Engineer: The target is a Rothia protein of peptidase inhibitor family I36, possibly one domain of it: MLASTLALGAIVPLTITPASAVPHCPAGATCLYDDIWFGGRHQTYYNHEVSWIGDYMNDRTSSYVLGATTDREHPYHLFYQHINYGGASFYDRKGKAHSDLRGVYFPGGGNWSDEISSHQHATR

The starting minibinder is: MAEENRRALEARLDEAIAEGNVEYARLLMSSLKEGNYPTTPPEFRLSEETQASILKRFEDFLASQ

The two are predicted to dock like this:
Amino acid sequence: MLASTLALGAIVPLTITPASAVPHCPAGATCLYDDIWFGGRHQTYYNHEVSWIGDYMNDRTSSYVLGATTDREHPYHLFYQHINYGGASFYDRKGKAHSDLRGVYFPGGGNWSDEISSHQHATR
Amino acid sequence: MAEENRRALEARLDEAIAEGNVEYARLLMSSLKEGNYPTTPPEFRLSEETQASILKRFEDFLASQ
């Protein structure tokens, strides 16, 4: 079925998945989407520590899904404004999702849409 | 923002239904329930009528699977 290979239209040569699994986020992984409600361009990150999300998703992330925890010692995931875990940060619990980062605010104003640059698992 | 969120969510729902994508539908439904109460800023919240309508569409789709 060609529908299974159309996950390629979402690109992510690092993670080619069947079309029916495109919105699925594997346990332990972090899935970033360029459109709200888990739509548009997206990439799945299997590494627990990602010091730069890469050009493909840079300045584009509007929603995310965190796969279920695979490590009880790191039940959370931190998102950072700058590369190499720099700048402001916020966290969420593994297994959670956020449909619109425009609803997540910086303390001084502005929102997290299109701001994520790095991310890693965390104890808290 | 509520209107843009509604349109995006309905587009995702239409896509999930057309593809028979149960996992996507469950993700969308759970995120709608969580995101529309009470931690969601008011400007992103769907009206109660809109939320109920969309949830019913999800429930009908899932029941048909």
């Amino acid at each position: 079925m060609l529908a299974s290979t159309l996950a390629l239209g979402a690109i992510v040569p690092l993670t080619i998945t069947p079309a029916s699994a495109v919105p699925h986020c594997p346990a332990g992984a972090t899935c970033l989407y360029d459109d709200i409600w888990f739509g548009g361009r997206h990439q799945t990150y299997y590494n627990h520590e990602v010091s730069w999300i890469g050009d493909y998703m840079n300045d584009r992330t509007s929603s995310y899904v965190l796969g279920a925890t695979t490590d009880r010692e790191h039940p959370y995931h931190l998102f950072y404004q700058h590369i190499n875990y720099g700048g402001a940060s916020f966290y969420d619990r593994k297994g959670k999702a956020h449909s619109d980062l425009r609803g997540v605010y910086f303390p001084g104003g502005g929102n997290w849409s299109d701001e994520i640059s790095s991310h890693q698992h965390a104890t808290r | 923002m509520a209107e843009e969120n509604r349109r995006a969510l309905e587009a995702r729902l239409d896509e999930a239904i057309a593809e028979g994508n149960v996992e996507y539908a469950r993700l969308l439904m759970s995120s709608l329930k969580e995101g529309n109460y009470p931690t969601t800023p008011p400007e992103f919240r769907l009206s109660e009528e809109t939320q109920a309508s969309i949830l019913k569409r999800f429930e009908d789709f899932l029941a048909s699977q």

Analyst: Every structure and outcome here is a computed prediction, not a laboratory measurement.

Engineer: The first candidate has lysine in place of Arg12, methionine in place of Tyr24 and phenylalanine in place of Ser31. Arg12, in helix 1, salt-bridges the target's Asp35 and hydrogen-bonds its Ile36 and Trp37 backbone. In helix 2, Tyr24 hydrogen-bonds the target's Phe38 backbone, and Ser31 touches its Trp37 and Phe38. Do these mutations strengthen binding?

Analyst: No, predicted binding gets much weaker, with no reliable placement. Lysine probably cannot reproduce arginine's hydrogen-bond network, but any of the three could be responsible.

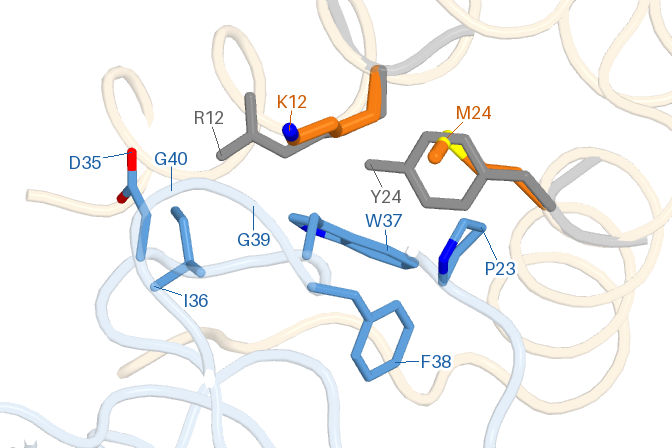
Lys12 and Met24 near the target's Asp35 to Phe38, with old side chains gray, new ones orange and target residues blue. Dashes in these pictures mark polar contacts in a single prediction; the description keeps to bonds found in a majority of the models.

Engineer: Say whether tryptophan in place of Leu32, which meets the target's Trp37 from helix 2, raises binding.

Analyst: It doesn't; it lowers predicted binding. The ring still meets Trp37, but the binder's Ser31 loses that contact and Tyr24 its hydrogen bond, suggesting crowding.

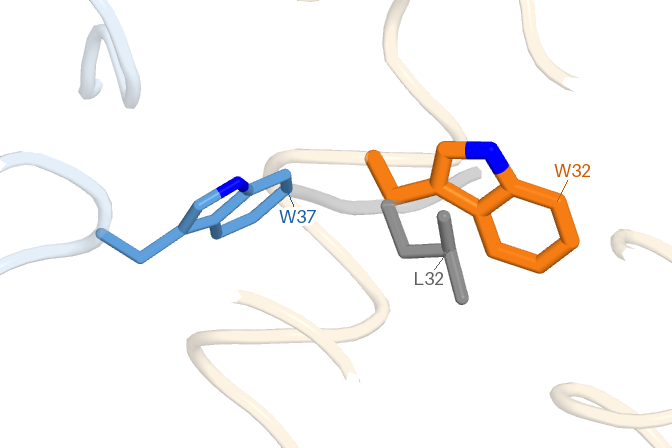
Tryptophan in place of Leu32, beside the target's Trp37.

Engineer: Leu27, in helix 2, rests against the target's Phe38 and Val65. How does methionine in its place look?

Analyst: Poor; modelled binding deteriorates and the docking becomes uncertain. Branched leucine may fit this hydrophobic patch better than a flexible chain.

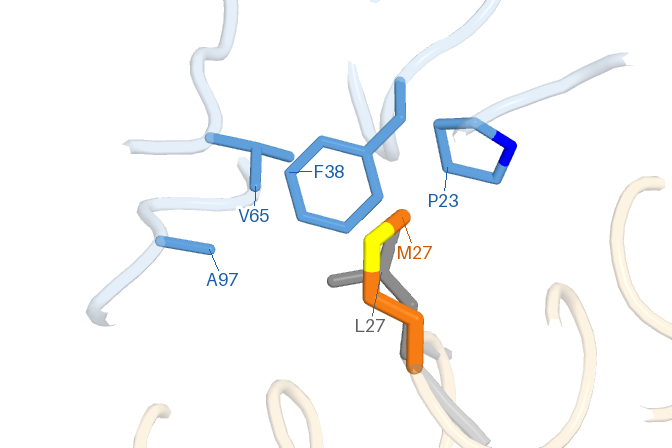
Methionine in place of Leu27, near the target's Phe38 and Val65.

Engineer: In helix 1, Asn5 hydrogen-bonds the target's Trp37, and Ala8 touches its Ile36. Does arginine in place of Asn5, with tyrosine in place of Ala8 and serine in place of the salt-bridging Arg12, strengthen binding?

Analyst: No, computed binding is far weaker, without a dependable complex. Serine is likely too short to reach the target's Asp35, though no mutation is isolated.

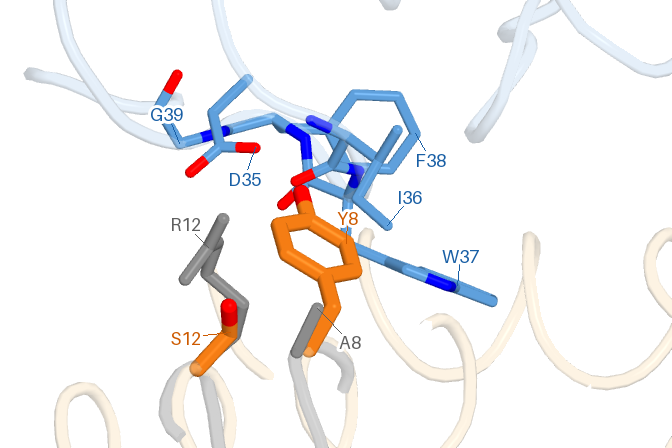
Ser12 and Tyr8 near the target's Asp35, Ile36 and Trp37.

Engineer: Say whether aspartate in place of that same Asn5 raises binding.

Analyst: It does, greatly, in the prediction, and this becomes the parent. Asp5 keeps the hydrogen bond to the target's Trp37 and adds a salt bridge to its Arg102, apparently outweighing repulsion from its Asp100. The binder's Asn36 also gains a hydrogen bond to the target's Ser99 backbone.

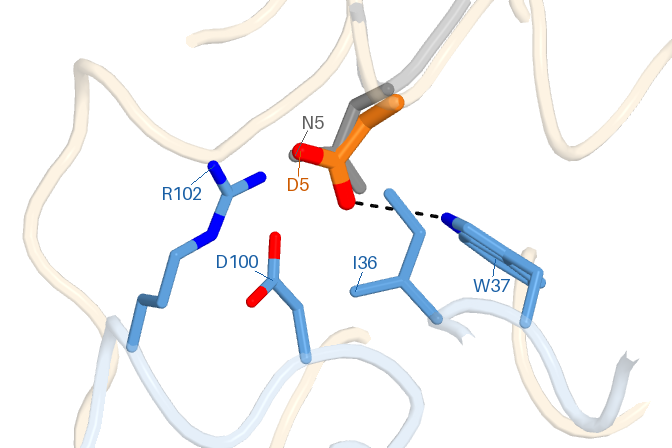
Aspartate in place of Asn5, among the target's Trp37, Asp100 and Arg102.

Engineer: In helix 2, Tyr24 and Ser31 contact the target's Phe38, while Ser30 has no regular partner. How do phenylalanine in place of Tyr24, methionine in place of Ser30 and alanine in place of Ser31 look?

Analyst: Poor; predicted binding falls sharply, and no convincing arrangement emerges. Tyrosine's hydrogen-bonding hydroxyl is gone, but this candidate cannot assign blame.

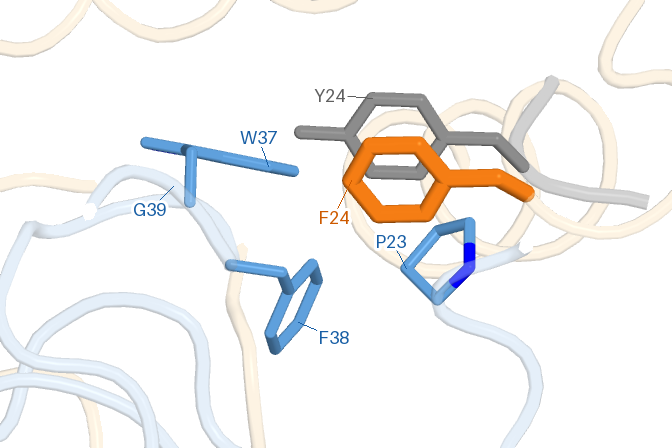
Phenylalanine in place of Tyr24, near the target's Pro23 and Phe38.

Engineer: Next come phenylalanine in place of Glu19, tyrosine in place of Leu28 and glutamine in place of Asn36. Glu19 grazes the target's Pro18, Leu28 brushes its Trp37 and Phe38, and the loop residue Asn36 hydrogen-bonds its Ser99. Do they strengthen binding?

Analyst: No, expected binding gets much weaker, with the placement unresolved. Added bulk or disturbed hydrogen bonds could each contribute.

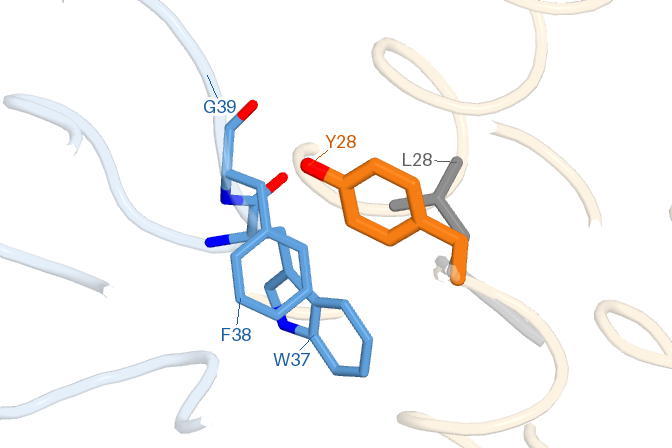
Tyrosine in place of Leu28, near the target's Trp37 and Phe38.

Engineer: Say whether asparagine in place of Glu23, which touches the target's His24 from helix 2, raises binding.

Analyst: It doesn't; predicted binding drops steeply and the docking is unreliable. One modest contact hardly explains so large a loss.

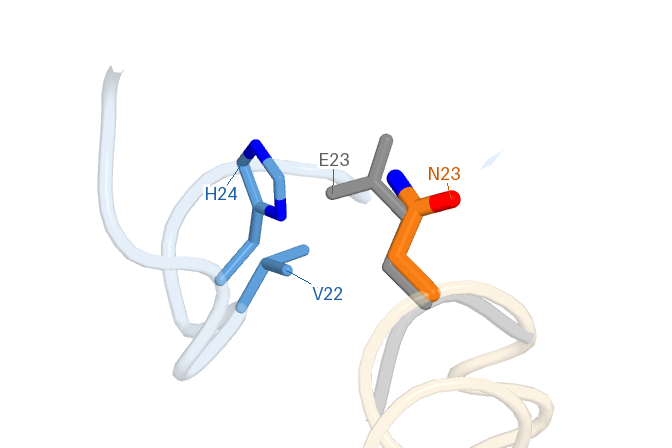
Asparagine in place of Glu23, near the target's Val22 and His24.

Engineer: How does methionine in place of Ser30 look alone, given that the serine has no steady partner?

Analyst: Poor; modelled binding is far worse, with no trustworthy complex. Contacts don't explain it, but this mutation may account for the earlier triple's decline.

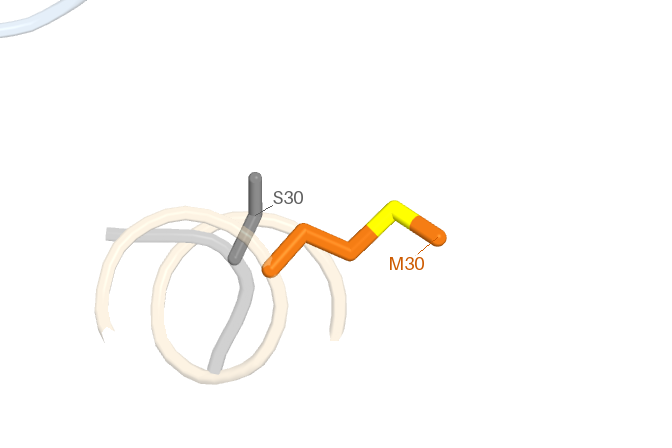
Methionine in place of Ser30, with no target residue close enough to draw.

Engineer: Take phenylalanine in place of Tyr24 and alanine in place of Ser31 again, both by the target's Phe38, now with phenylalanine in place of Leu46, a loop residue without lasting contacts. Do they strengthen binding?

Analyst: Yes, predicted binding strengthens, making this the parent. Phe24 lies against the target's Val22 and Phe38, Ala31 against its Trp37 and Phe38, and Phe46 reaches its Trp37. Extra nonpolar packing plausibly outweighs the hydrogen bonds lost at binder positions 24 and 36, though the credit can't be divided.

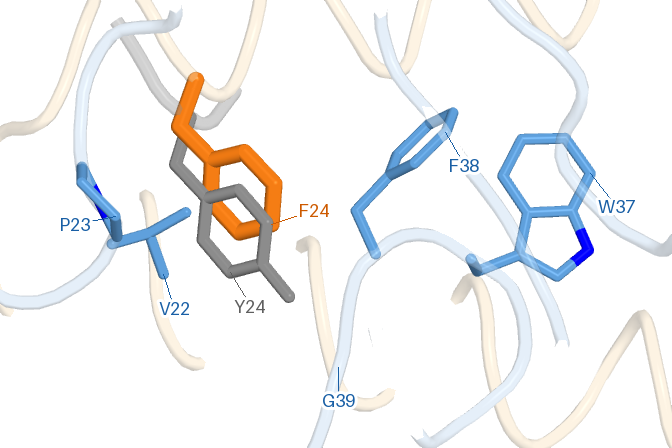
Phenylalanine in place of Tyr24, beside the target's Val22 and Phe38.

Engineer: Say whether methionine in place of the still unpartnered Ser30 raises binding in this parent.

Analyst: It doesn't; it greatly lowers computed binding. Met30 finds no stable partner, the binder shifts, and its Glu43 loses a hydrogen bond to the target's Tyr105. The effect seems indirect.

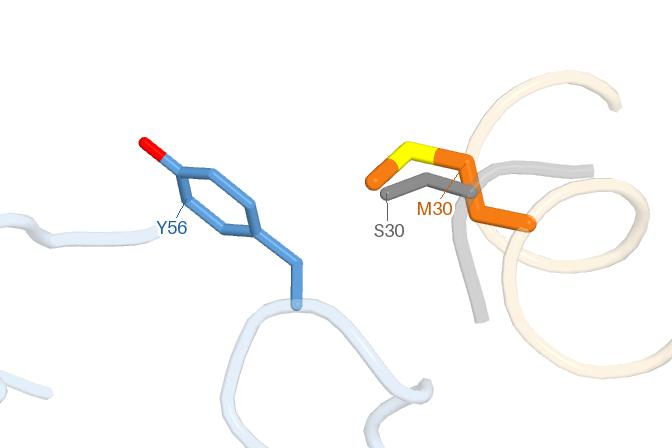
Methionine in place of Ser30, with the target's Tyr56.

Engineer: Leu9 touches the target's Trp37, the loop residue Asn21 hydrogen-bonds its Ser20, and Leu28 meets its Phe38. How do phenylalanine in place of Leu9, aspartate in place of Asn21 and valine in place of Leu28 look?

Analyst: Poor; predicted binding deteriorates badly. Phe9 and Val28 both touch the target's Trp37, Asp21 has no steady partner, and the binder moves. Its Glu4 loses a salt bridge to the target's Arg102, and its Asp5 leaves Trp37. Repacking around that ring may displace helix 1.

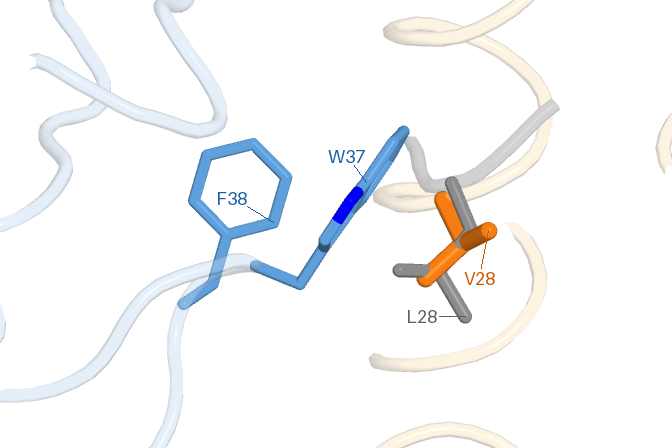
Valine in place of Leu28, beside the target's Trp37 and Phe38.

Engineer: Does phenylalanine in place of Ala31, which sits against the target's Trp37 and Phe38, strengthen binding?

Analyst: No, modelled binding gets much weaker. The ring keeps both contacts and reaches the target's Ala97, but the binder's Leu27 comes off the target's Phe38 and Val65. The bulk probably wedges the surfaces apart.

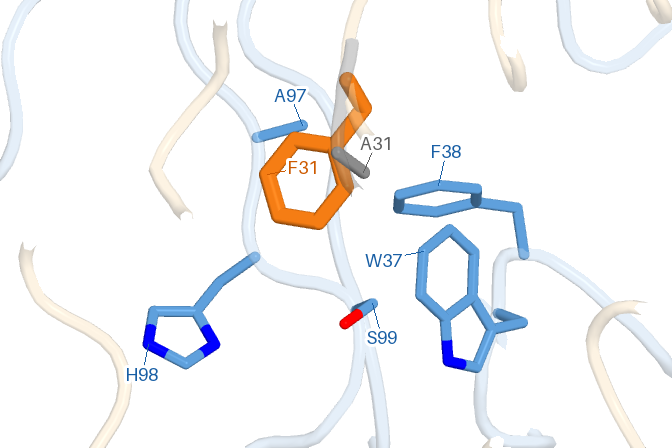
Phenylalanine in place of Ala31, among the target's Trp37, Phe38 and Ala97.

Engineer: Say whether valine in place of Ala8, which touches the target's Ile36 and Trp37, raises binding.

Analyst: It doesn't; predicted binding is essentially flat, so the parent stays. Valine meets the same residues, suggesting room for a little bulk but no reward.

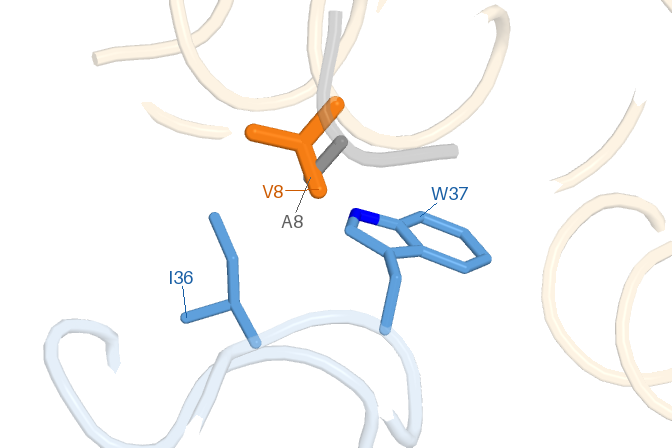
Valine in place of Ala8, beside the target's Ile36 and Trp37.

Engineer: Glu23 now hydrogen-bonds the target's His24, while Ser30 and helix 3's Lys56 lack regular partners. How do asparagine in place of Glu23, methionine in place of Ser30 and arginine in place of Lys56 look?

Analyst: Poor; expected binding plunges, leaving the placement in doubt. Met30 alone harms this parent, so it may suffice as the cause.

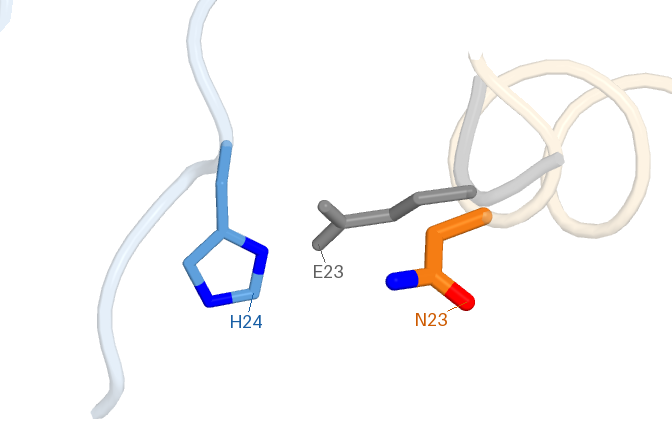
Asparagine in place of Glu23, near the target's His24.

Engineer: Now take serine in place of Met1, asparagine in place of Glu23 and glutamate in place of Asn36. Met1 skims the target's Arg102, Glu23 bonds to its His24, and Asn36 currently has no steady partner. Do they strengthen binding?

Analyst: Yes, predicted binding strengthens, and this becomes the parent. Ser1 stays marginal and Asn23 lets go of the target's His24, but Glu36 touches its His98 and hydrogen-bonds its Ser99. The binder's Tyr37 gains the target's Tyr91, and the binder's Pro38 gains its His98 and Val104. A better-seated loop is the likely reason, although Glu36 isn't isolated. Asn23's effect evidently depends on context.

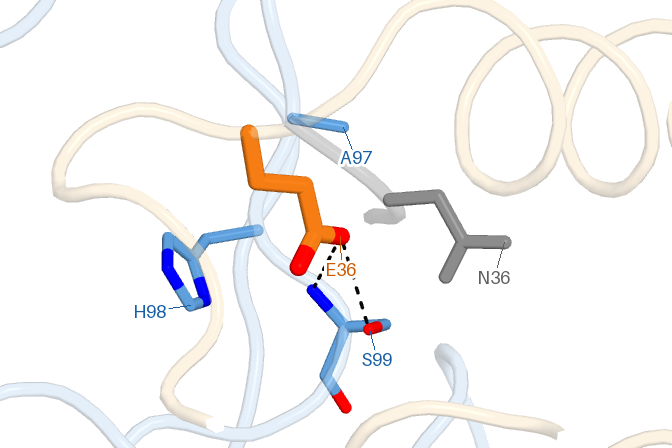
Glutamate in place of Asn36, beside the target's His98 and Ser99.

Engineer: Leu27 covers the target's Phe38 and Val65, Glu34 salt-bridges its Lys96, and Glu36 bonds to its Ser99. Say whether valine in place of Leu27, tyrosine in place of Glu34 and threonine in place of Glu36 raise binding.

Analyst: They don't; predicted binding is far lower, without a credible docking. Removing both carboxylates and shortening the leucine may undo several anchors together, so the parent stays.

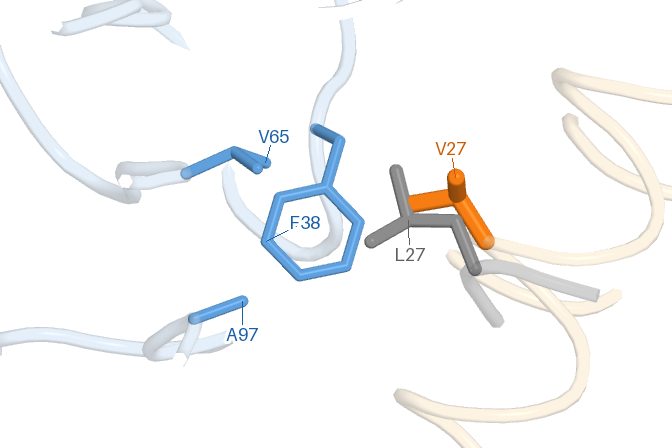
Valine in place of Leu27, near the target's Phe38 and Val65.

Engineer: Which design comes out best?

Analyst: That parent, with Ser1, Asp5, Asn23, Phe24, Ala31, Glu36 and Phe46. It has a confidently modelled interface and is predicted to bind far better than the start: SAEEDRRALEARLDEAIAEGNVNFARLLMSALKEGEYPTTPPEFRFSEETQASILKRFEDFLASQ

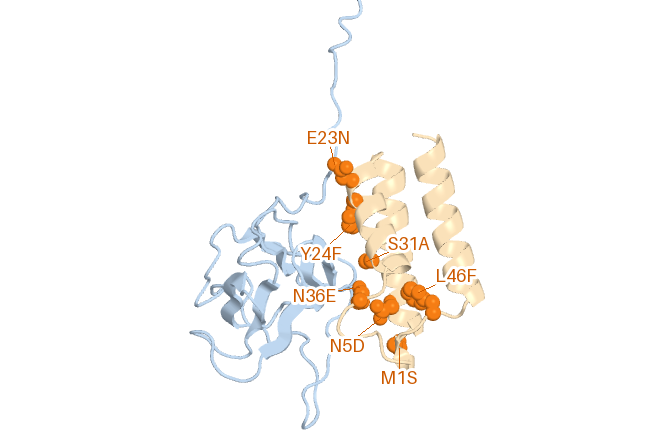
The final complex, target pale blue and binder pale orange, with side chains that differ from the start as orange spheres.

Engineer: What does this target want from a binder?

Analyst: The predictions favor close nonpolar packing around the target's Trp37 and Phe38: leucines at binder positions 9, 27, 28 and 32, small residues at 8 and 31, and phenylalanine at 46, with Phe24 covering the target's Val22.

Around that core they favor matched polar groups. The binder's Glu4 and Asp5 pair with the target's Arg102, with Asp5 the clearest single gain. Binder residues Arg12, Glu34 and Glu36 engage the target's Asp35, Lys96 and Ser99 respectively, while the binder's loop from Tyr37 to Phe44 spreads across the target's Tyr91, His98 and Arg102 to Tyr105.

They disfavor large rings at binder positions 31 and 32, and methionine at 27 or 30, even though 30 makes no steady contact. Replacing Arg12 also looks risky, though it only ever changes alongside other mutations.